Biochemist: Our target is the NIF system FeS cluster assembly NifU N-terminal domain-containing protein: MYSPEVLDHFQAPRNVGEIADADAIGEVGNPISGNNIKLYLKIDDERITDARFRTFGCAASIAASSKLTEIIIGQTLEDAQQIQNDTVAEALGGLPPTKMHCSAMAADGVHTAVENYRKRQGLS

The starting design is a 65-residue minibinder: PSEEEDELKEYLMDIGGFIKTKYQDDKSKNAKKILRKVKDTVNALIKNDFDKAGKIFKEILKLMQ

Modelled complex:
């Protein structure tokens, strides 16, 4: 059974939406599973000041994306890049083994957003 | 609560997740009704009321036609 934290973040997800003038966007998905996340970040002085997401996915994907945003708001980009595939799952009180990929997708989302941000900074 | 019941509950909540994300930006009356019924289905599943959850889920499927 899903943990109380998963159920809470599924029923009342935090930070759902887009950021119109986002400093970074990370989009990750698996076309076979149908799950995806699009993560929007505001960044000031190498620190994430706001995060929002859109997702298409199962209950675990919604909960993982929601929890991810709570973890990363306030972090430096360096700290956000240290988020591991199981970090979000552990913060949610665990996920079933078959759903660990949802935690990995959330981690990939922030890694992709930060990577895209740094590429833009290198080109500007 | 058996392992099979917990797995079924998670499976139905996951279908609820896909439906929720499909209709979350749709402002129509039909989408709002679907989203309310997804919430009600999940609440029934949390309480192990599979008869109620099943009935509401069938209503969702009809609304998605």
């Amino acid at each position: 059974m899903y943990s109380p934290e998963v159920l809470d973040h599924f029923q009342a997800p935090r930070n759902v939406g887009e950021i119109a003038d986002a400093d970074a966007i990370g989009e990750v998905g698996n076309p076979i599973s149908g799950n995806n996340i699009k993560l929007y970040l505001k960044i000031d002085d190498e620190r994430i000041t706001d995060a929002r997401f859109r997702t298409f996915g199962c209950a675990a994907s919604i909960a993982a994306s929601s929890k991810l945003t709570e973890i990363i708001i306030g972090q430096t980009l360096e700290d956000a890049q240290q988020i591991q595939n199981d970090t979000v799952a552990e913060a949610l009180g665990g996920l079933p083994p078959t759903k660990m990929h949802c935690s990995a997708m959330a981690a990939d989302g922030v890694h992709t957003a930060v990577e895209n941000y740094r590429k833009r900074q290198g080109l500007s | 609560p058996s392992e099979e019941e917990d797995e079924l509950k998670e499976y139905l909540m996951d279908i609820g997740g896909f439906i929720k994300t499909k209709y979350q930006d749709d402002k129509s009356k039909n989408a709002k009704k679907i989203l309310r019924k997804v919430k009600d289905t999940v609440n029934a599943l949390i309480k192990n009321d599979f008869d109620k959850a099943g009935k509401i889920f069938k209503e969702i499927l009809k609304l998605m036609q």

How does it sit?

Structural biologist: Every structure and binding effect here is a computed estimate, not a measurement. The binder's first helix runs from target M1 and Y2 past the G57–C58 loop, while its second meets target L7, F10 and Q11. Binder D14 and D25 form salt bridges with target K99 and R54, respectively.

Biochemist: Call the best design at each point the parent sequence. Is G17→R harmful or helpful?

Structural biologist: Very harmful, the prediction suggests. G17, in the first helix, grazes target F10, G57, C58, A59 and I62. With arginine, no reliable pose emerges, probably because this close approach leaves no room for it.

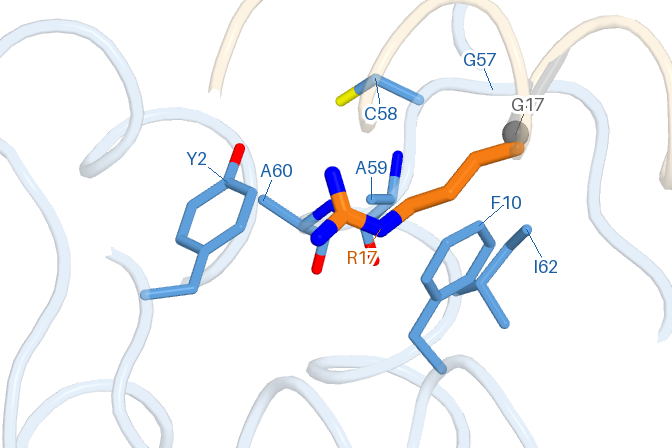
G17→R laid onto the parent's pose near target F10 and I62, with the old residue gray, the new orange and the target blue. In every panel, a dashed line is a polar contact in that particular model; a bond that most other predictions lack is treated as absent in the text.

Biochemist: Does the D6→W, E10→L variant show enhanced affinity?

Structural biologist: No, predicted affinity is diminished. Early in the first helix, W6 keeps target M1 and adds P96. L10 rests against target Y2 and K99 but cannot make glutamate's hydrogen bonds to the M1 and Y2 backbone. Binder D14 also loses its bond to target A59.

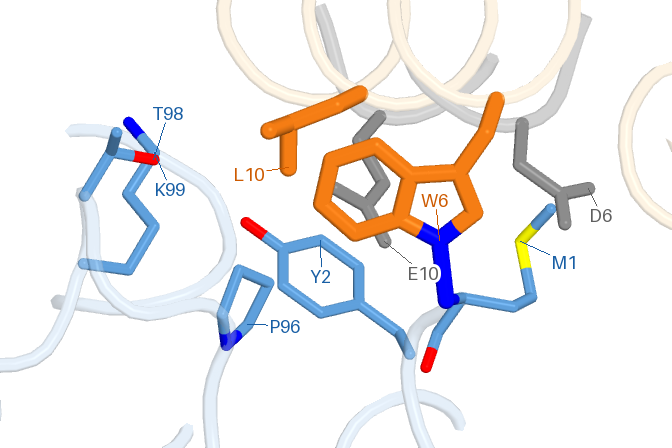
D6→W and E10→L near target M1, Y2, P96 and K99.

Biochemist: If we introduce K9→L and D14→F, should the binder improve?

Structural biologist: No, expect a decline. L9 reaches target Y2 as well as M1. F14, mid-helix, retains only target C58, giving up the K99 salt bridge and hydrogen bonds to Y2 and A59, which may outweigh the added packing.

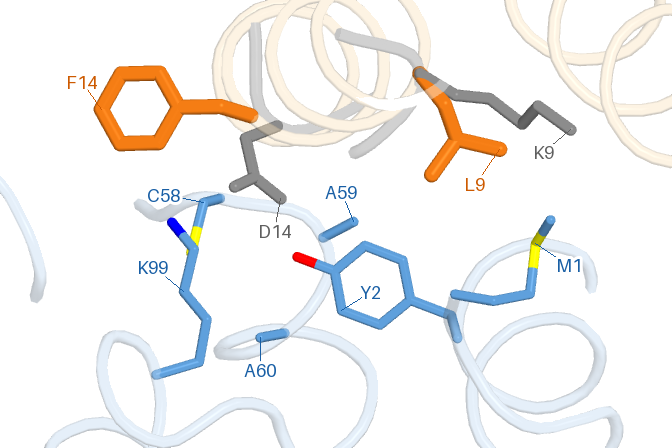
K9→L and D14→F near target Y2, C58 and K99.

Biochemist: Would F18→K bind any differently from the parent sequence?

Structural biologist: Yes, more weakly, as modelled. Lysine keeps target F56 and the backbone hydrogen bond to G57 but loses C58, and contacts shift earlier in the helix. A ring probably covers this patch better than a flexible, charged chain.

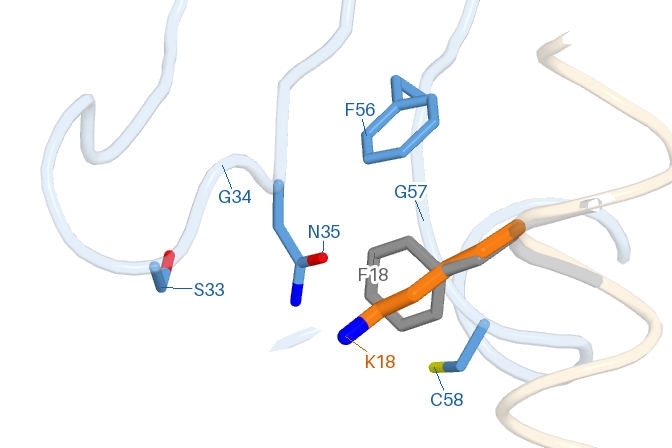
F18→K beside target F56, G57 and C58.

Biochemist: Is T21→Q with K39→L harmful or helpful?

Structural biologist: Severely harmful, by prediction. T21, in the first helix, nestles against target T55, F56 and I62 and hydrogen-bonds to G57, while K39, in the second, skims target Q11. The variant has no dependable placement, and neither swap can be singled out.

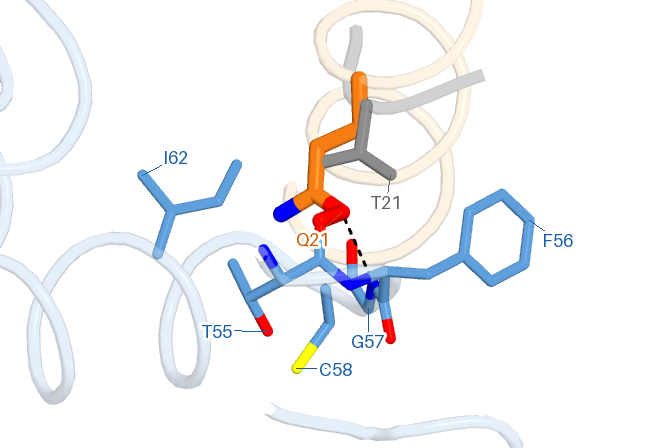
T21→Q near target T55, F56 and I62.

Biochemist: Does K9→L with D14→I enhance affinity?

Structural biologist: No, computed affinity is comparable. L9 still touches target M1. I14 loses aspartate's polar bonds but lies against target C58 and K99. New hydrogen bonds, from binder E10 to target Y2 and binder M13 to target A59, may compensate. The parent sequence stays.

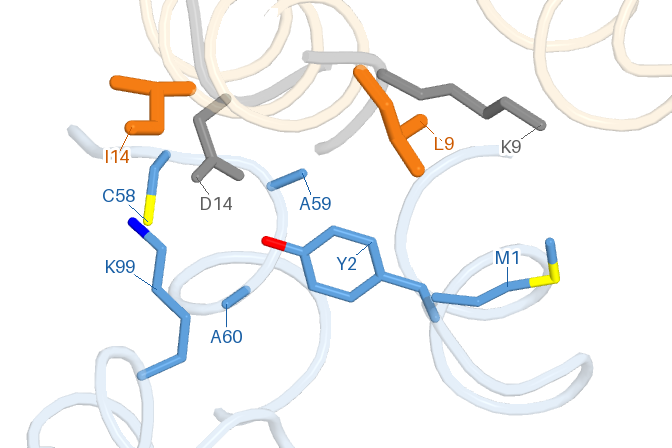
K9→L and D14→I near target M1, C58 and K99.

Biochemist: With K39→D and N43→D, should we expect improvement?

Structural biologist: Yes, improvement is expected, and both carry forward. On the second helix, the backbone of D39 now hydrogen-bonds to target Q11, and D43 keeps asparagine's bond to that residue. Holding the glutamine's amide at both positions may help, though the swaps' contributions are inseparable.

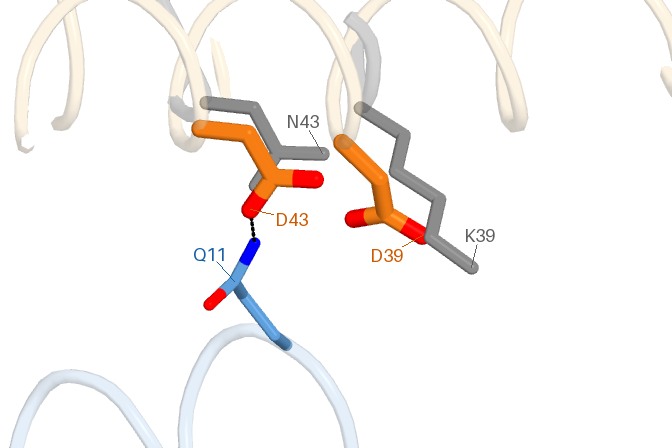
K39→D and N43→D beside target Q11.

Biochemist: Would D6→F with F18→L change binding?

Structural biologist: Yes, it is predicted to be far weaker. In the parent sequence, D6 hydrogen-bonds to the target's M1 backbone, and F18 covers target F56 through C58. Phenylalanine's side chain cannot make that bond, but without a credible pose the cause stays open.

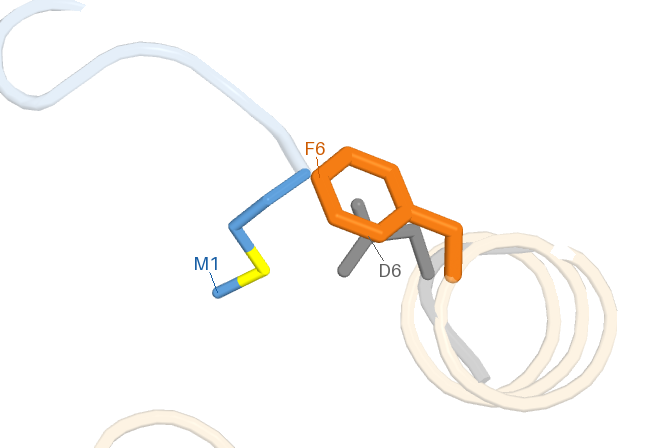
D6→F laid onto the parent's pose beside target M1.

Biochemist: Is M13→Y harmful or helpful?

Structural biologist: Helpful, according to the prediction, so it joins the parent sequence. This first-helix position keeps target Y2 and L7 and trades M1 for F10, while binder K9 slips off M1. Reaching further across that hydrophobic patch plausibly explains the gain.

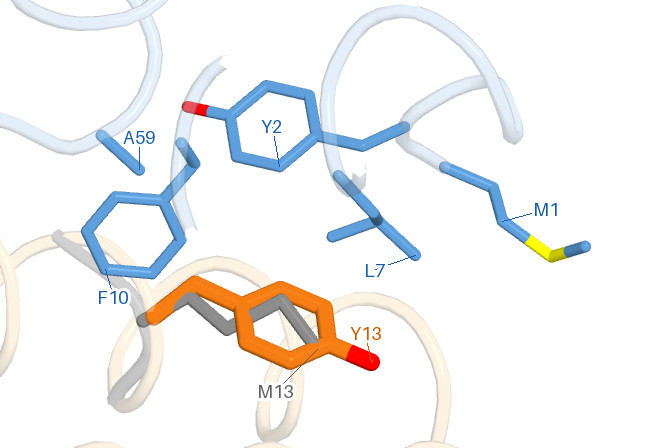
M13→Y among target Y2, L7 and F10.

Biochemist: Does the D14→W variant show enhanced affinity?

Structural biologist: No, modelled affinity is greatly diminished. Tryptophan touches only target C58, losing the bonds to Y2, A59 and K99. Like phenylalanine, and unlike isoleucine, it abandons K99 entirely, suggesting that large rings fit this polar site poorly.

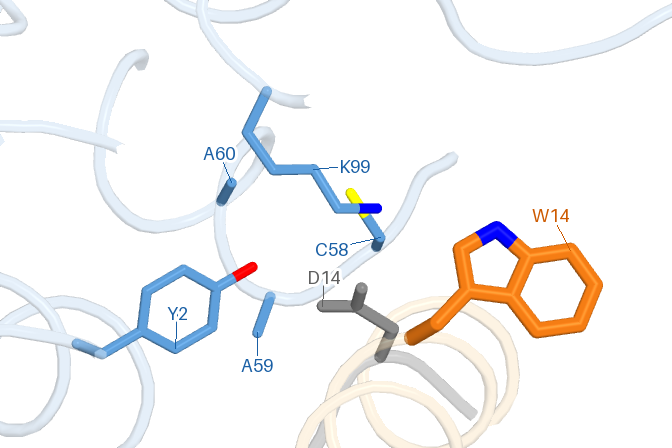
D14→W near target Y2, C58 and K99.

Biochemist: If we introduce T21→H and D43→H, should the binder improve?

Structural biologist: No, expect a steep decline. Binder T21 fits against target T55, F56 and I62, and binder D43 bonds to target Q11. The histidine variant finds no convincing pose. Crowding at position 21 is possible, but either swap could be responsible.

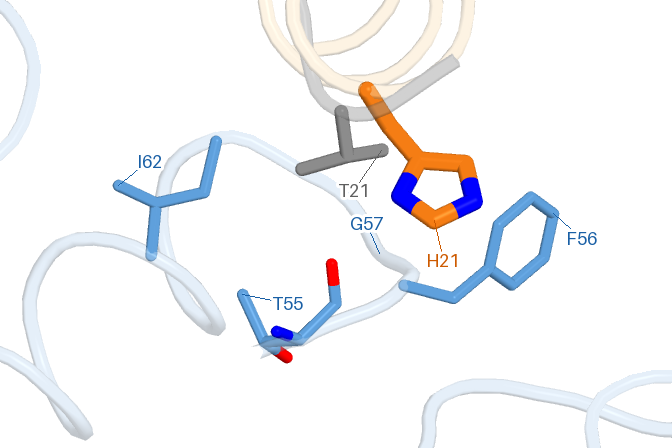
T21→H near target T55, F56 and I62.

Biochemist: Would G17→W with K20→L bind any differently?

Structural biologist: Yes, far more weakly in the prediction, with no trustworthy pose. Tryptophan presumably cannot fit where glycine sits, and leucine cannot replace binder K20's hydrogen bonds to the backbone of target F10 and Q11.

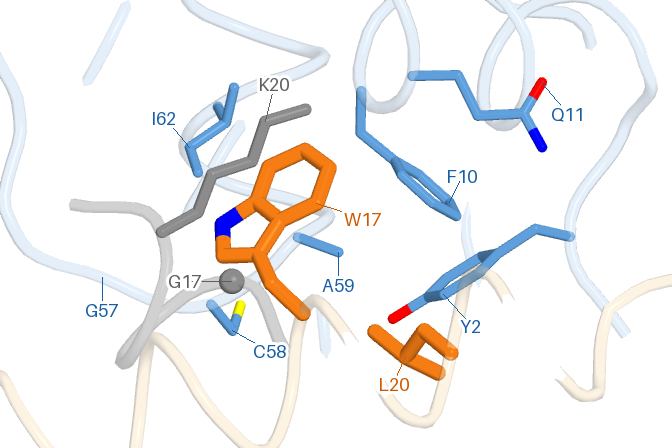
G17→W and K20→L near target F10, Q11 and I62.

Biochemist: Is Y13→F with G17→M harmful or helpful?

Structural biologist: Very harmful, as computed, and the binder's placement becomes uncertain. Y13→F removes only a hydroxyl from the ring against target Y2, L7 and F10, so filling the tight space at binder G17 is the likelier cause.

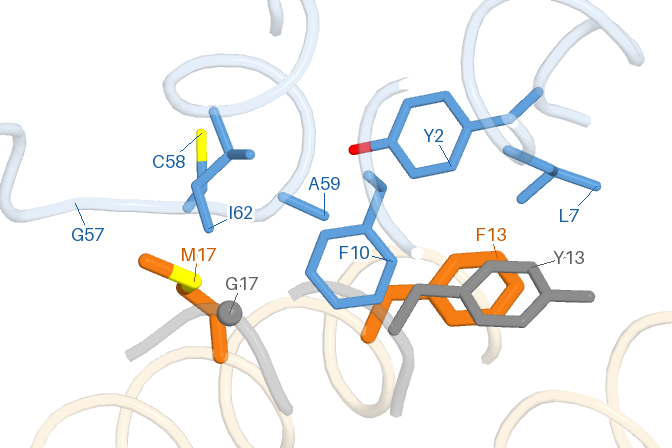
Y13→F and G17→M near target Y2, L7 and F10.

Biochemist: Does K9→A with Y13→I enhance affinity over the parent sequence?

Structural biologist: Yes, predicted affinity is enhanced, and both are kept. A9 touches target M1, where lysine has no steady contact. I13 holds target Y2 and F10 but releases L7. Binder Q24 gains a hydrogen bond to target R54, and binder V38 meets target F10, so the smaller pair may let the helices settle better.

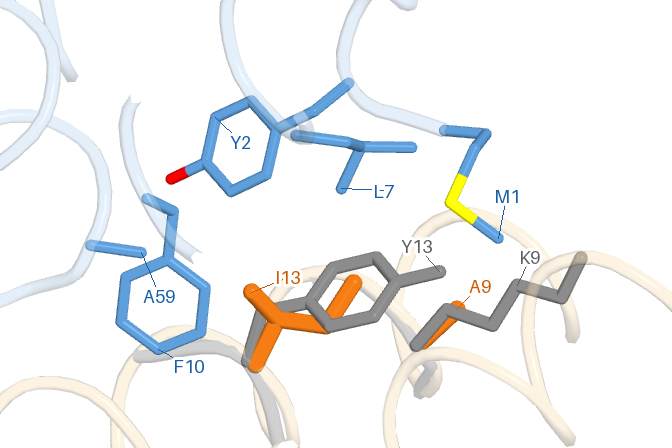
K9→A and Y13→I near target M1, Y2 and F10.

Biochemist: Should we expect improvement from I13→W and D25→W?

Structural biologist: No, expect a large decline. W13 adds target L7 and A59, while W25, in the binder's loop, trades the R54 salt bridge for packing against the target's V16, G17 and R54. Binder A9 and E10 lose contacts at the target's N-terminus. Added bulk apparently cannot repay those losses.

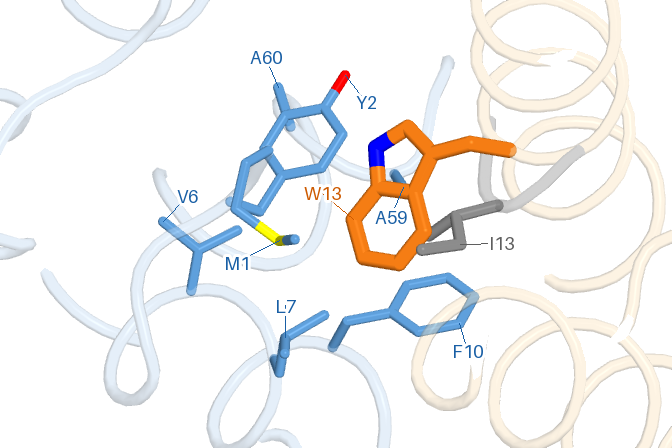
I13→W among target Y2, L7, F10 and A59.

Biochemist: Would A9→M with G17→H alter binding?

Structural biologist: Yes, modelled binding is much weaker. M9 moves from target M1 to Y2 and L7. H17 presses on the surface glycine only skims and hydrogen-bonds to target G57, but binder D14 loses its packing against target Y2 and C58 and its bond to A59. Histidine may wedge the helix away.

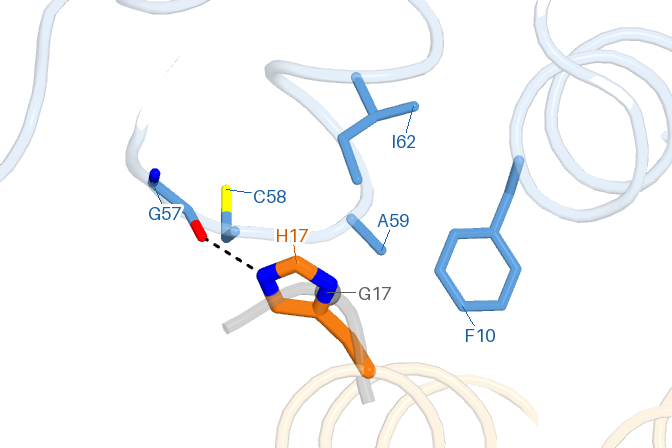
G17→H against target F10, G57 and I62.

Biochemist: Is G17→N alone harmful or helpful?

Structural biologist: Strongly harmful, the prediction indicates. No reliable pose remains, suggesting that even a modest polar side chain overfills the space between the helix and the target's G57–A59 stretch.

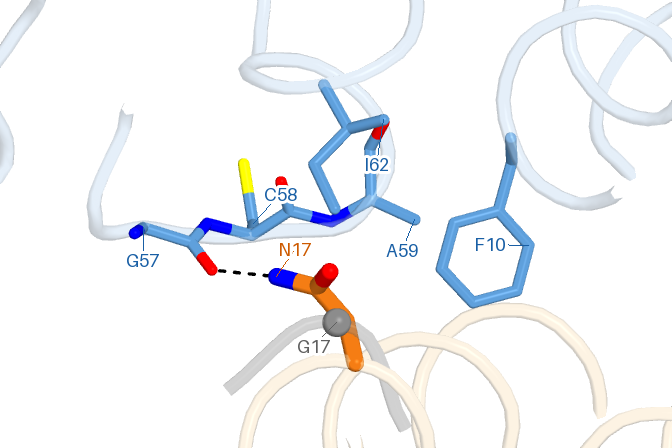
G17→N near target G57, C58 and A59.

Biochemist: Does the T21→I, D39→E variant show enhanced affinity?

Structural biologist: No, computed affinity falls sharply. I21 keeps threonine's packing and adds target G57, yet binder F18 loses its backbone bond to that glycine. E39 loses the bond to target Q11, and binder Q24 and V38 lose contacts with target T55 and F10, respectively. Small changes in shape seem to disturb both helices.

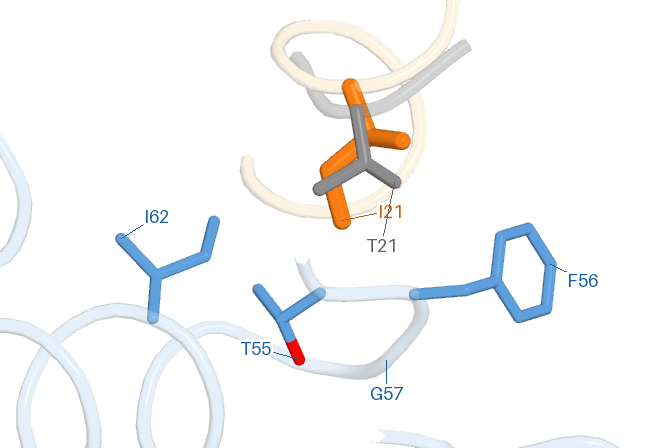
T21→I beside target T55, F56, G57 and I62.

Biochemist: If we introduce F18→I and Q24→D, should the binder improve?

Structural biologist: No, expect a decline. I18 retains target F56 and the G57 backbone bond. In the loop, D24 forms a salt bridge with target R54 but drops glutamine's bond to the T55 backbone. Binder D25 also ends up near target E18, where like charges may repel.

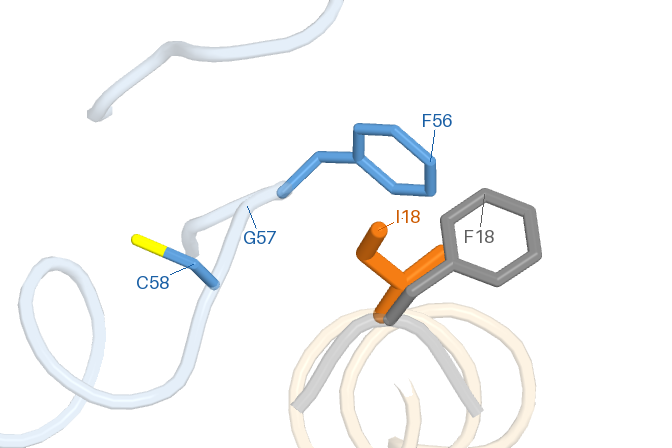
F18→I beside target F56, G57 and C58.

Biochemist: Which design comes out best overall?

Structural biologist: The one carrying K9→A, M13→I, K39→D and N43→D, predicted to be far better than the start: PSEEEDELAEYLIDIGGFIKTKYQDDKSKNAKKILRKVDDTVDALIKNDFDKAGKIFKEILKLMQ

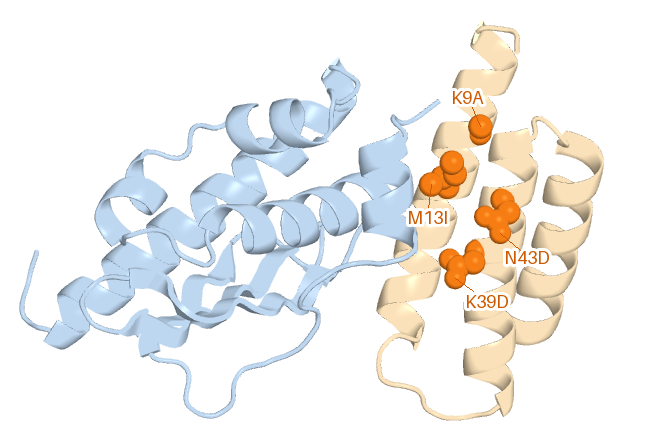
The final complex, with the target pale blue, the binder pale orange and side chains that differ from the start as orange spheres.

Biochemist: So what does this target want from a binder?

Structural biologist: The predictions favor a first helix that lies close, with glycine at binder position 17; every variant replacing it fares far worse. They favor a hydrophobic residue at 13 against target Y2 and F10, best as isoleucine paired with alanine at 9. Binder F18 and T21 cover the surface around target F56.

Polar anchors surround that packing: binder E10 at the target's N-terminal backbone, D14 at target Y2, A59 and K99, and K20 at the backbone of target F10 and Q11. Binder Q24 and D25 hold target R54, and aspartates at 39 and 43 hold target Q11.

The predictions argue against rings at 14 and lysine at 18. Larger residues at 21 and bulky hydrophobic replacements for polar anchors also look risky, though that evidence comes mostly from paired swaps.